# Designing a nanobody against a SUI1 domain-containing protein

A loop proline stands out at this site on the target, a SUI1 domain-containing protein from Opisthokonta. The starting nanobody meets it with CDR1 and framework side chains, while CDR3 lies against the neighboring helices. All structures and binding outcomes here are computed predictions, and none comes from an experiment.

Target sequence, possibly one domain of the protein: MFPSNDVKEDQNILHVRICQQPSRRFLTVVEGIPEENCPMISETLKRKLACRGTHIKNKKTVEFSGDHSYNIKEMLQTLMPGYQIIIHGKK

Starting nanobody: QVQLQESGGGLVQAGGSLRLSCVASGRISSINTMVWFRQAPGKERKFVAAINFGGPNYAESVKGRFTISRDNAKNTVHLQMNSLKPEDTAVYYCHSVNMFTMPQYWGKGTQVTVSS

The predicted pose of the binder on its target:
Amino acid sequence: MFPSNDVKEDQNILHVRICQQPSRRFLTVVEGIPEENCPMISETLKRKLACRGTHIKNKKTVEFSGDHSYNIKEMLQTLMPGYQIIIHGKK
Amino acid sequence: QVQLQESGGGLVQAGGSLRLSCVASGRISSINTMVWFRQAPGKERKFVAAINFGGPNYAESVKGRFTISRDNAKNTVHLQMNSLKPEDTAVYYCHSVNMFTMPQYWGKGTQVTVSS
């Protein structure tokens, strides 16, 4: 019998968080993207979401302006096959 | 327009090996992610392995046993399957997604059967 999901936390999981900035605008933050994939994910999704996108260097992270929690999961599933996409609540 | 053709499936004993190939026709570039999925009878299609700019990634159930690789000069992706188990019995599908424009393509599948 294999261990529970607790021992697989770093394996093919993307974490999506919606964060409110001091300006009261939202960011959609995607964590866990392999560093080599971040530039393409940023470029592709900023166009598809019609927003700004920023690769946070060396953090496996891309940020998108606005709250994209409704539509980003399917796009990430398409771009990152085999990844589990976890949408976290707003902070 | 891209067409994908899988080959290399067959019947093999448990513990054995098979090498699947997927040949793409049409324009595939290095920005396409190449993917293998599998579907056992009565089950949903499940992810096996993918390869893109960030290198390969694997489903946990195949890590250490399967290796995905790609030959861009021949528009071909391979899946080397070692230490095969009866649980690996499925139709294996090749899949491609262009990471920049997001169109997706599917092959018709190749049967892999692993007997005890």
């Amino acid at each position: 019998m294999f261990p529970s999901n607790d021992v697989k936390e770093d394996q093919n999981i993307l974490h999506v968080r919606i964060c409110q900035q001091p300006s009261r605008r939202f960011l959609t933050v995607v964590e866990g993207i392999p560093e080599e994939n971040c530039p393409m994910i940023s470029e592709t999704l900023k166009r598809k979401l019609a927003c700004r996108g920023t690769h946070i260097k060396n953090k496996k992270t891309v940020e998108f302006s606005g709250d994209h929690s409704y539509n980003i999961k399917e796009m990430l599933q398409t771009l990152m096959p085999g990844y589990q996409i976890i949408i976290h609540g707003k902070k | 327009q891209v067409q994908l053709q899988e080959s290399g499936g067959g019947l093999v004993q448990a513990g054995g090996s098979l090498r699947l190939s997927c040949v793409a026709s049409g324009r595939i570039s290095s920005i396409n992610t190449m993917v293998w999925f599998r579907q056992a009878p009565g089950k949903e299609r499940k992810f096996v392995a993918a390869i893109n700019f960030g290198g390969p990634n694997y489903a946990e159930s195949v890590k250490g046993r399967f290796t995905i690789s790609r030959d861009n000069a021949k528009n071909t992706v391979h899946l080397q399957m070692n230490s095969l188990k009866p649980e690996d019995t499925a139709v294996y599908y090749c899949h491609s997604v262009n990471m920049f424009t997001m169109p997706q393509y599917w092959g018709k599948g190749t049967q892999v059967t692993v007997s005890s």

Residues are numbered sequentially along each chain, without an antibody numbering scheme. Each variant carries one replacement in the binder and is compared with the parent, the best design up to that point.

## CDR2 and the proline loop

With N52R in CDR2, the nanobody is expected to be a stronger binder. Asn52 only grazes target Asn37, whereas Arg52 rests against target Met80 and hydrogen-bonds to the backbone of Pro81. Arginine probably suits this loop because it combines a long aliphatic stem with a hydrogen-bonding tip. Elsewhere, binder Phe53 gains a backbone hydrogen bond to target Asn37, and binder Val97 and Met99 meet target Thr78 and Leu79, respectively. Binder Thr33 loses its contact with the proline. This variant becomes the parent.

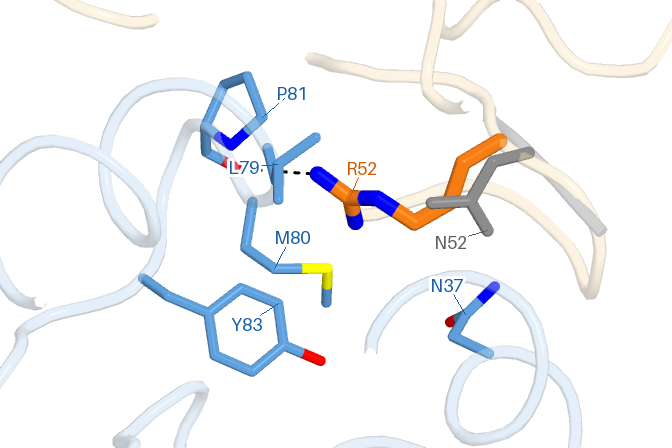
N52R is shown with the old side chain in gray, the new one in orange, and target Asn37, Leu79, Met80, Pro81 and Tyr83 in blue. The close-ups each come from a single predicted structure, whose polar contacts are dashed; only those that persist from model to model count as bonds in the text.

R52L, at the same position, is expected to give a weaker binder. Leucine lies against target Pro81 and Tyr83, but gives up the Met80 contact and cannot form arginine's hydrogen bond. The bond from binder Phe53 to target Asn37 also disappears. New hydrogen bonds from binder Asn57 to target Asn12 and the Pro81 backbone apparently fail to compensate, as does a contact between binder Met99 and target Met40. Arg52 stays.

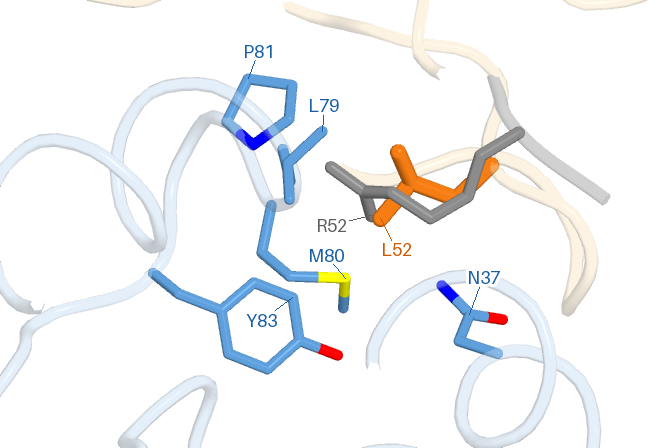
R52L is shown beside target Met80, Pro81 and Tyr83.

## The margins of CDR2 and CDR3

The CDR3 variant T101R is expected to be a much weaker binder. In the parent, the backbone of Thr101 hydrogen-bonds to target Lys48. The variant has no reliably modelled complex, so its contacts are unknown. One plausible cause is repulsion, since the replacement puts a positive charge near target Arg47 and Lys48.

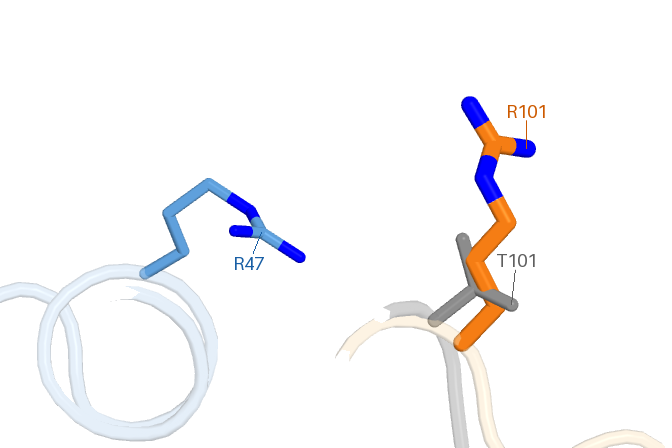
T101R is laid onto the parent's pose, next to target Arg47.

G54D, in CDR2, is predicted to make a far weaker binder. Gly54 sits at the edge of contact with target Glu36, and the aspartate variant cannot be placed on the target with confidence. The loop may need glycine's small size or its unusual backbone freedom. A negative charge beside the target's glutamate could add to the cost.

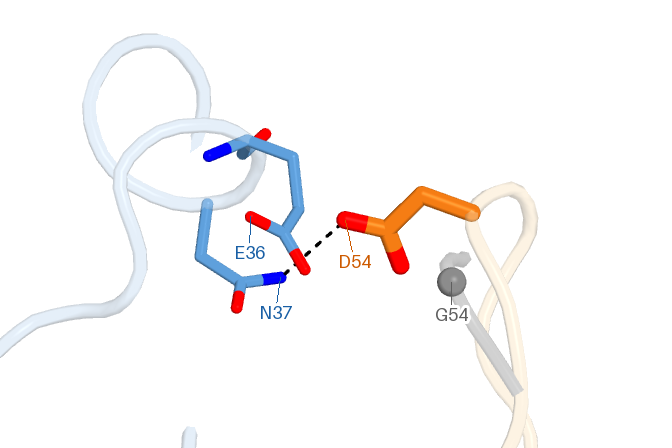
G54D appears with target Glu36 and Asn37.

A50L is expected to yield a much weaker binder as well. Ala50, in CDR2, makes no consistent contact with the target, although it lies near target Met80, Pro81 and Gly82. No dependable binding geometry emerges with leucine. Its bulk may crowd that loop or the surrounding binder side chains, so a position without contacts does not necessarily have room to spare.

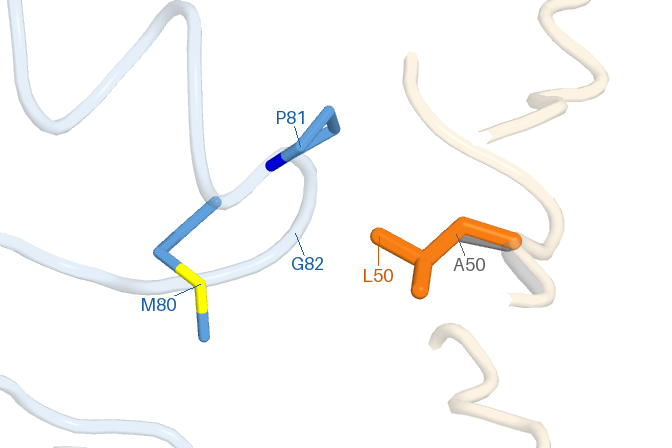
A50L is superimposed on the parent's pose, with target Met80, Pro81 and Gly82.

With Y58H, the nanobody is expected to bind about as well as the parent. Tyrosine and histidine both only brush target Asn12 from this CDR2 position, which suggests that the choice between the rings matters little. Binder Met99 picks up a contact with target Ile41, without evident benefit. The parent keeps Tyr58.

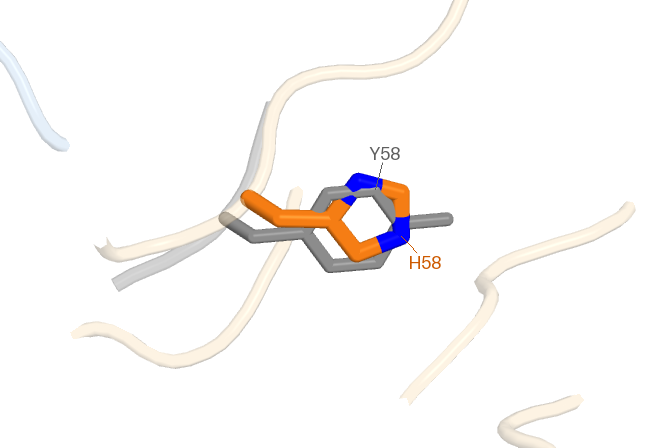
Y58H is shown with no target residue near enough to draw.

## Side chains along the target helices

M102N, in CDR3, is expected to produce a far weaker binder. Met102 reaches between two target helices, touching Thr44 and Lys48 on one and Met75, Thr78 and Leu79 on the other. A flexible, nonpolar methionine can adapt to such a pocket. Asparagine is shorter and polar, so it probably fills the space poorly, though the modelled complex is too uncertain to show this.

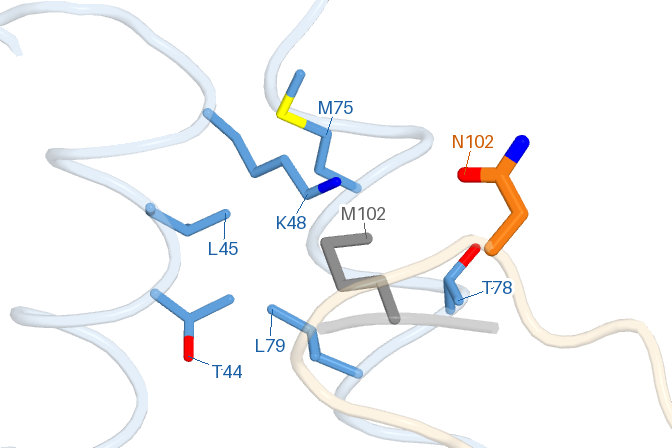
M102N is laid onto the parent's pose among target Thr44, Leu45, Lys48, Met75, Thr78 and Leu79.

Predicted binding is essentially unchanged by F100Q. In CDR3, the Phe100 ring leans on target Met40 and Arg47, while its backbone hydrogen-bonds to target Thr44 and Arg47. Glutamine loses the packing but keeps the bonds, and binder Met99 now touches target Met40. The backbone seems to matter more here than the ring. The replacement is not carried forward.

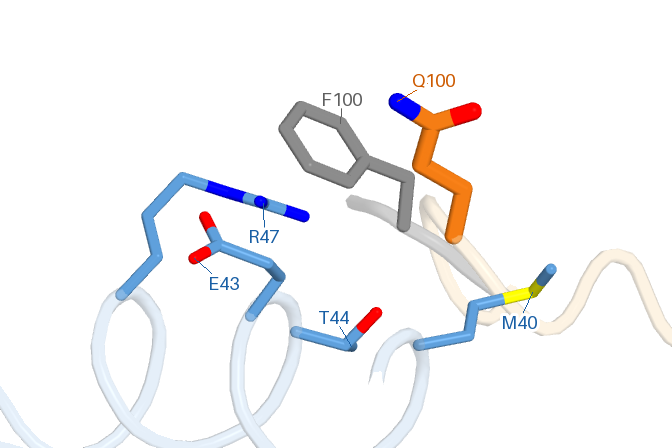
F100Q is shown against target Met40, Glu43, Thr44 and Arg47.

The CDR2 variant F53I is expected to be a stronger binder. Like phenylalanine, isoleucine sits against target Glu36 and hydrogen-bonds through its backbone to target Asn37, so the contacts do not explain the gain. A compact, branched side chain may simply fit this end of the helix better. The parent now carries N52R+F53I.

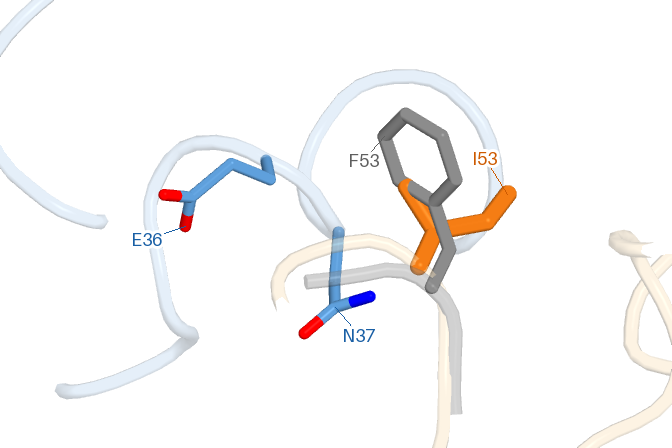
F53I is shown beside target Glu36 and Asn37.

A much weaker binder is expected from M102A. Alanine makes no lasting contact with the pocket that methionine fills between target Thr44, Lys48, Met75, Thr78 and Leu79. The losses spread along CDR3: binder Phe100 gives up its backbone bonds to target Thr44 and Arg47, and binder Gln104 leaves target Thr78. Binder Thr33 gains packing against target Pro81, and binder Asn57 bonds to that proline's backbone, but these seem poor substitutes. Together with M102N, this suggests that Met102 anchors the surrounding loop.

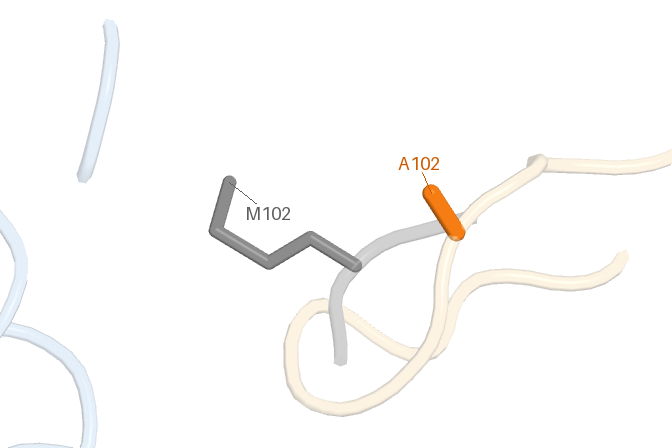
M102A is shown with the parent laid onto the variant's pose and no target residue close enough to draw.

## CDR2 between the loop and the helix

R52N restores the starting residue, and the result is expected to be a far weaker binder than the parent. It removes the side chain that touches target Met80 and bonds to the Pro81 backbone, and no trustworthy pose remains. Arginine is thus favored over asparagine with either phenylalanine or isoleucine at binder position 53, probably because the shorter amide cannot reach the loop.

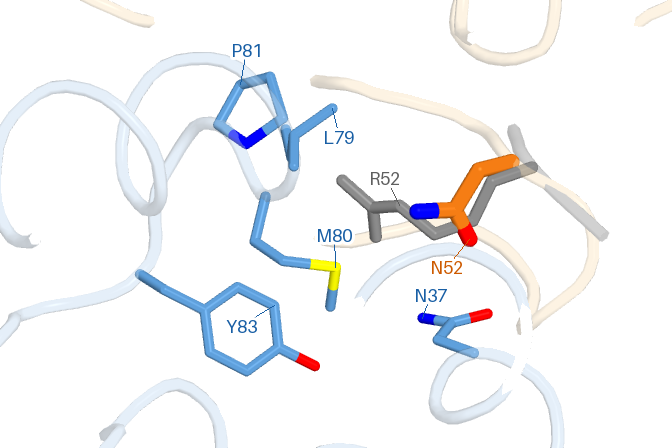
R52N appears with target Asn37, Met80 and Pro81.

I53S is expected to make the nanobody a weaker binder. Ile53 offers both packing against target Glu36 and a backbone hydrogen bond to target Asn37. Serine still hydrogen-bonds to that asparagine, but the packing is gone. The position appears to benefit from a nonpolar side chain large enough to cover the glutamate's carbon stem, and Ile53 stays.

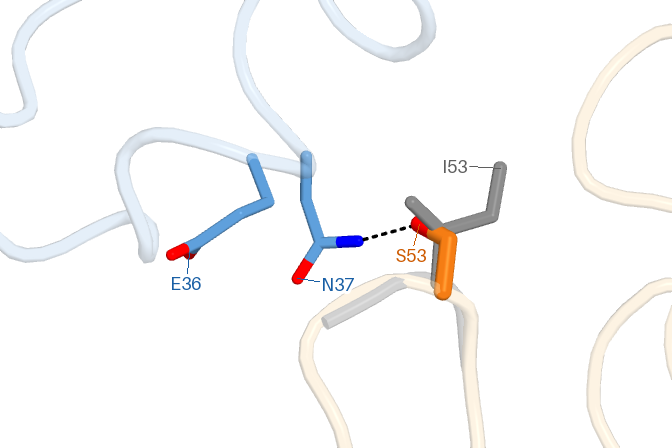
I53S is shown next to target Glu36 and Asn37.

## CDR3 near target Met40

The F100L variant is expected to be about as strong a binder as the parent. Here Phe100 contacts target Met40 and Glu43. Leucine drops those contacts while preserving the backbone bonds to target Thr44 and Arg47, and binder Met99 again meets target Met40. This echoes F100Q and supports the inference that the ring is dispensable. The parent is unchanged.

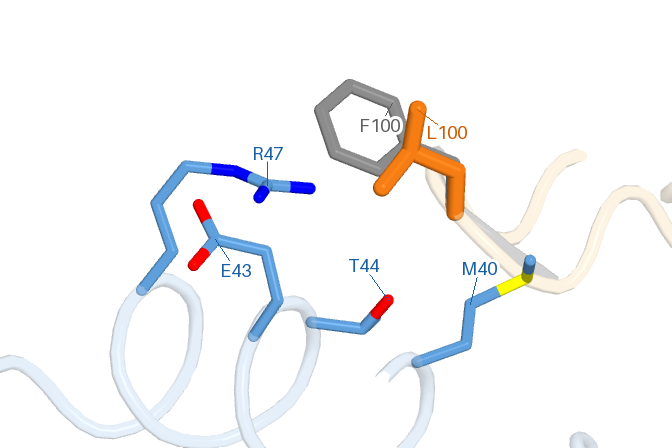
F100L appears with target Met40, Glu43, Thr44 and Arg47.

For M99L, the prediction is a weaker binder. Both residues hydrogen-bond through the backbone to target Thr44, but methionine reaches target Ile41, whereas leucine settles against target Met40 and Leu79. The variant also brings binder Arg52 against target Tyr83 and adds a hydrogen bond from binder Asn57 to target Asn12. The fit of the longer, unbranched methionine may be worth more than these additions, and Met99 is retained.

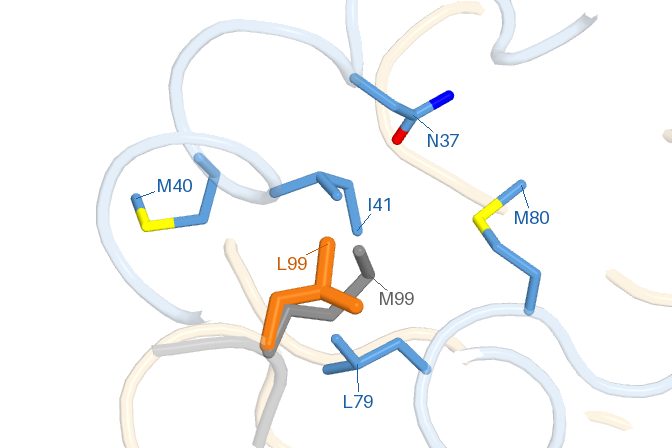
M99L is shown among target Asn37, Met40, Ile41, Leu79 and Met80.

## The helix rim and the seat of the proline

G54S is expected to give a much weaker binder. Where glycine hardly meets target Glu36, serine presses against it and hydrogen-bonds to target Asn37. Binder Met99 also gains a contact with target Met40. However, the backbone bond from binder Ile53 to target Asn37 is lost. Even a small, neutral side chain seems to disturb how CDR2 sits, so charge alone is unlikely to explain the preference for glycine.

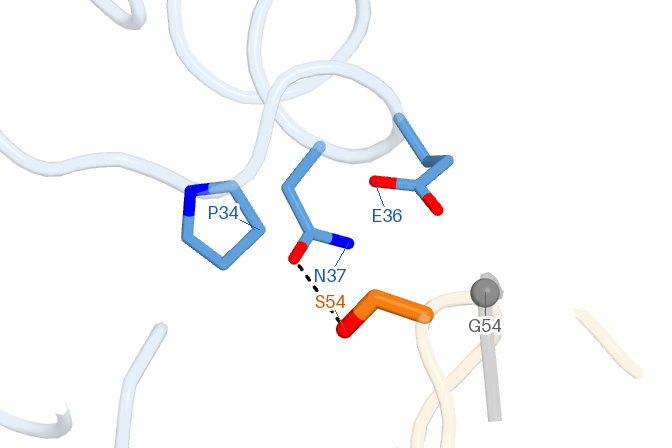
G54S is shown with target Pro34, Glu36 and Asn37.

With V35I in CDR1, a far weaker binder is expected. Valine and isoleucine both contact target Pro81, and the only loss is between binder Ile53 and target Glu36. The contacts hardly account for so large an effect. Perhaps the extra carbon displaces the proline enough to shift the fit at CDR2.

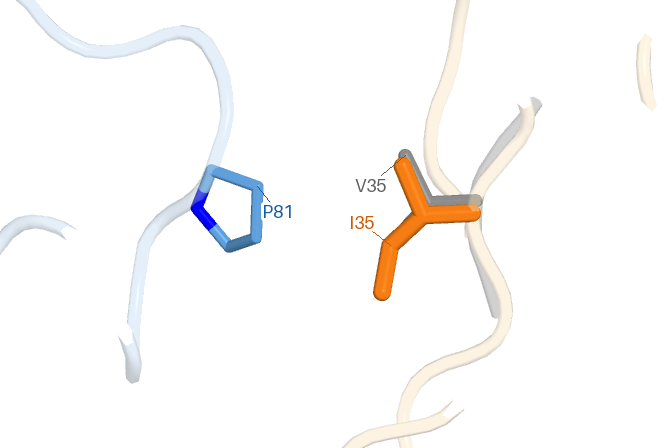
V35I is shown against target Pro81.

V35M is likewise predicted to be a much weaker binder. It trades the compact valine against target Pro81 for a longer, flexible side chain, and the complex has no convincing modelled arrangement. Both replacements at this position keep it hydrophobic while enlarging it, which points to limited space around the proline ring. Val35 stays.

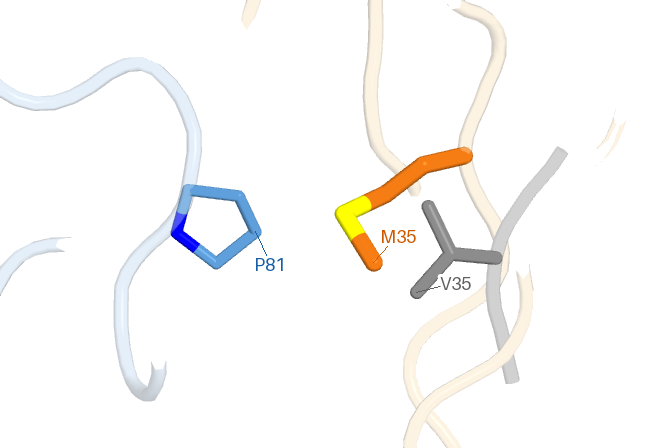
V35M appears beside target Pro81.

T101D leaves expected binding about where it was. In this parent, Thr101 only skims target Lys48, while aspartate forms a backbone hydrogen bond to it. No salt bridge is seen. The contrast with T101R fits the idea that this basic patch tolerates a negative charge and resists a positive one. Thr101 is kept.

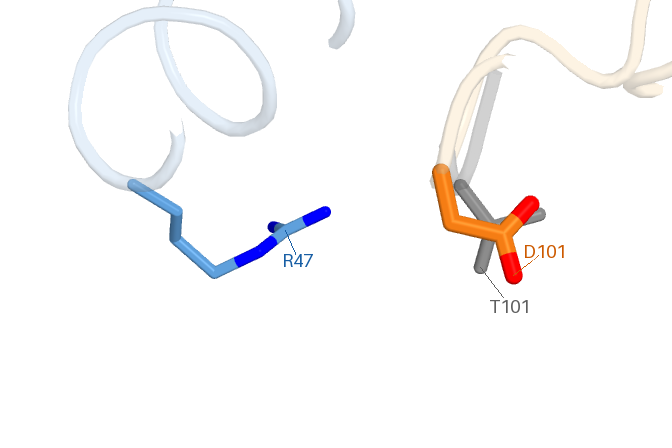
T101D is shown near target Arg47.

The G54E variant is expected to be a far weaker binder. Glycine's glancing contact with target Glu36 gives way to a complex too uncertain to interpret. Repulsion between the glutamates may contribute, but the simplest inference covering aspartate, serine and glutamate is that this part of CDR2 accommodates a side chain poorly. Gly54 remains.

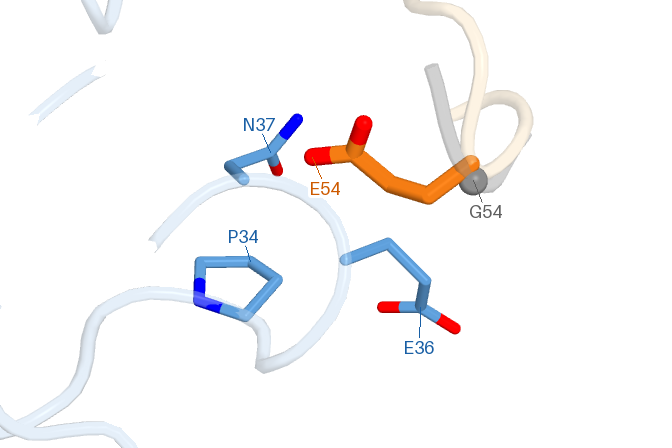
G54E is laid onto the parent's pose, with target Pro34, Glu36 and Asn37.

## The whole interface

The best design overall is N52R+F53I. It is expected to be a much stronger binder than the starting nanobody, although its interface is predicted with only moderate confidence.

Final sequence: QVQLQESGGGLVQAGGSLRLSCVASGRISSINTMVWFRQAPGKERKFVAAIRIGGPNYAESVKGRFTISRDNAKNTVHLQMNSLKPEDTAVYYCHSVNMFTMPQYWGKGTQVTVSS

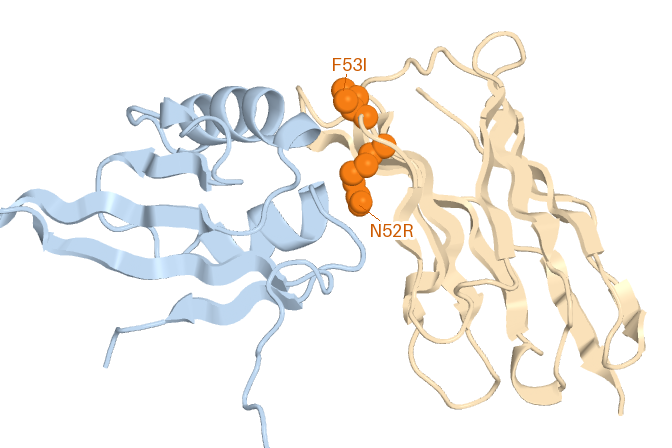
The whole complex shows the target in pale blue, the binder in pale orange, and the N52R+F53I side chains as orange spheres.

At the target's loop, the predictions favor a snug nonpolar seat for Pro81, built from binder Val35 and framework Phe37 and Phe47, with Phe47 also touching target Gly82. Beside it, binder position 52 does best with arginine, a long hydrogen-bond donor that reaches target Met80 and the Pro81 backbone. Binder position 53 favors a medium-sized hydrophobic residue, isoleucine, against target Glu36, with its backbone bonded to target Asn37.

Along the helices, the predictions favor long, flexible, nonpolar side chains: binder Met102 in the pocket between the helices and binder Met99 against target Ile41. Binder Gln104 adds contact with target Thr78. Binder position 100 seems to contribute mainly through backbone bonds to target Thr44 and Arg47, and accepts phenylalanine, leucine or glutamine.

On the binder, the predictions argue against enlarging Val35 or Ala50, giving Gly54 a side chain, shortening Arg52 or either CDR3 methionine, making position 53 small and polar, and placing a positive charge at position 101, near target Arg47 and Lys48.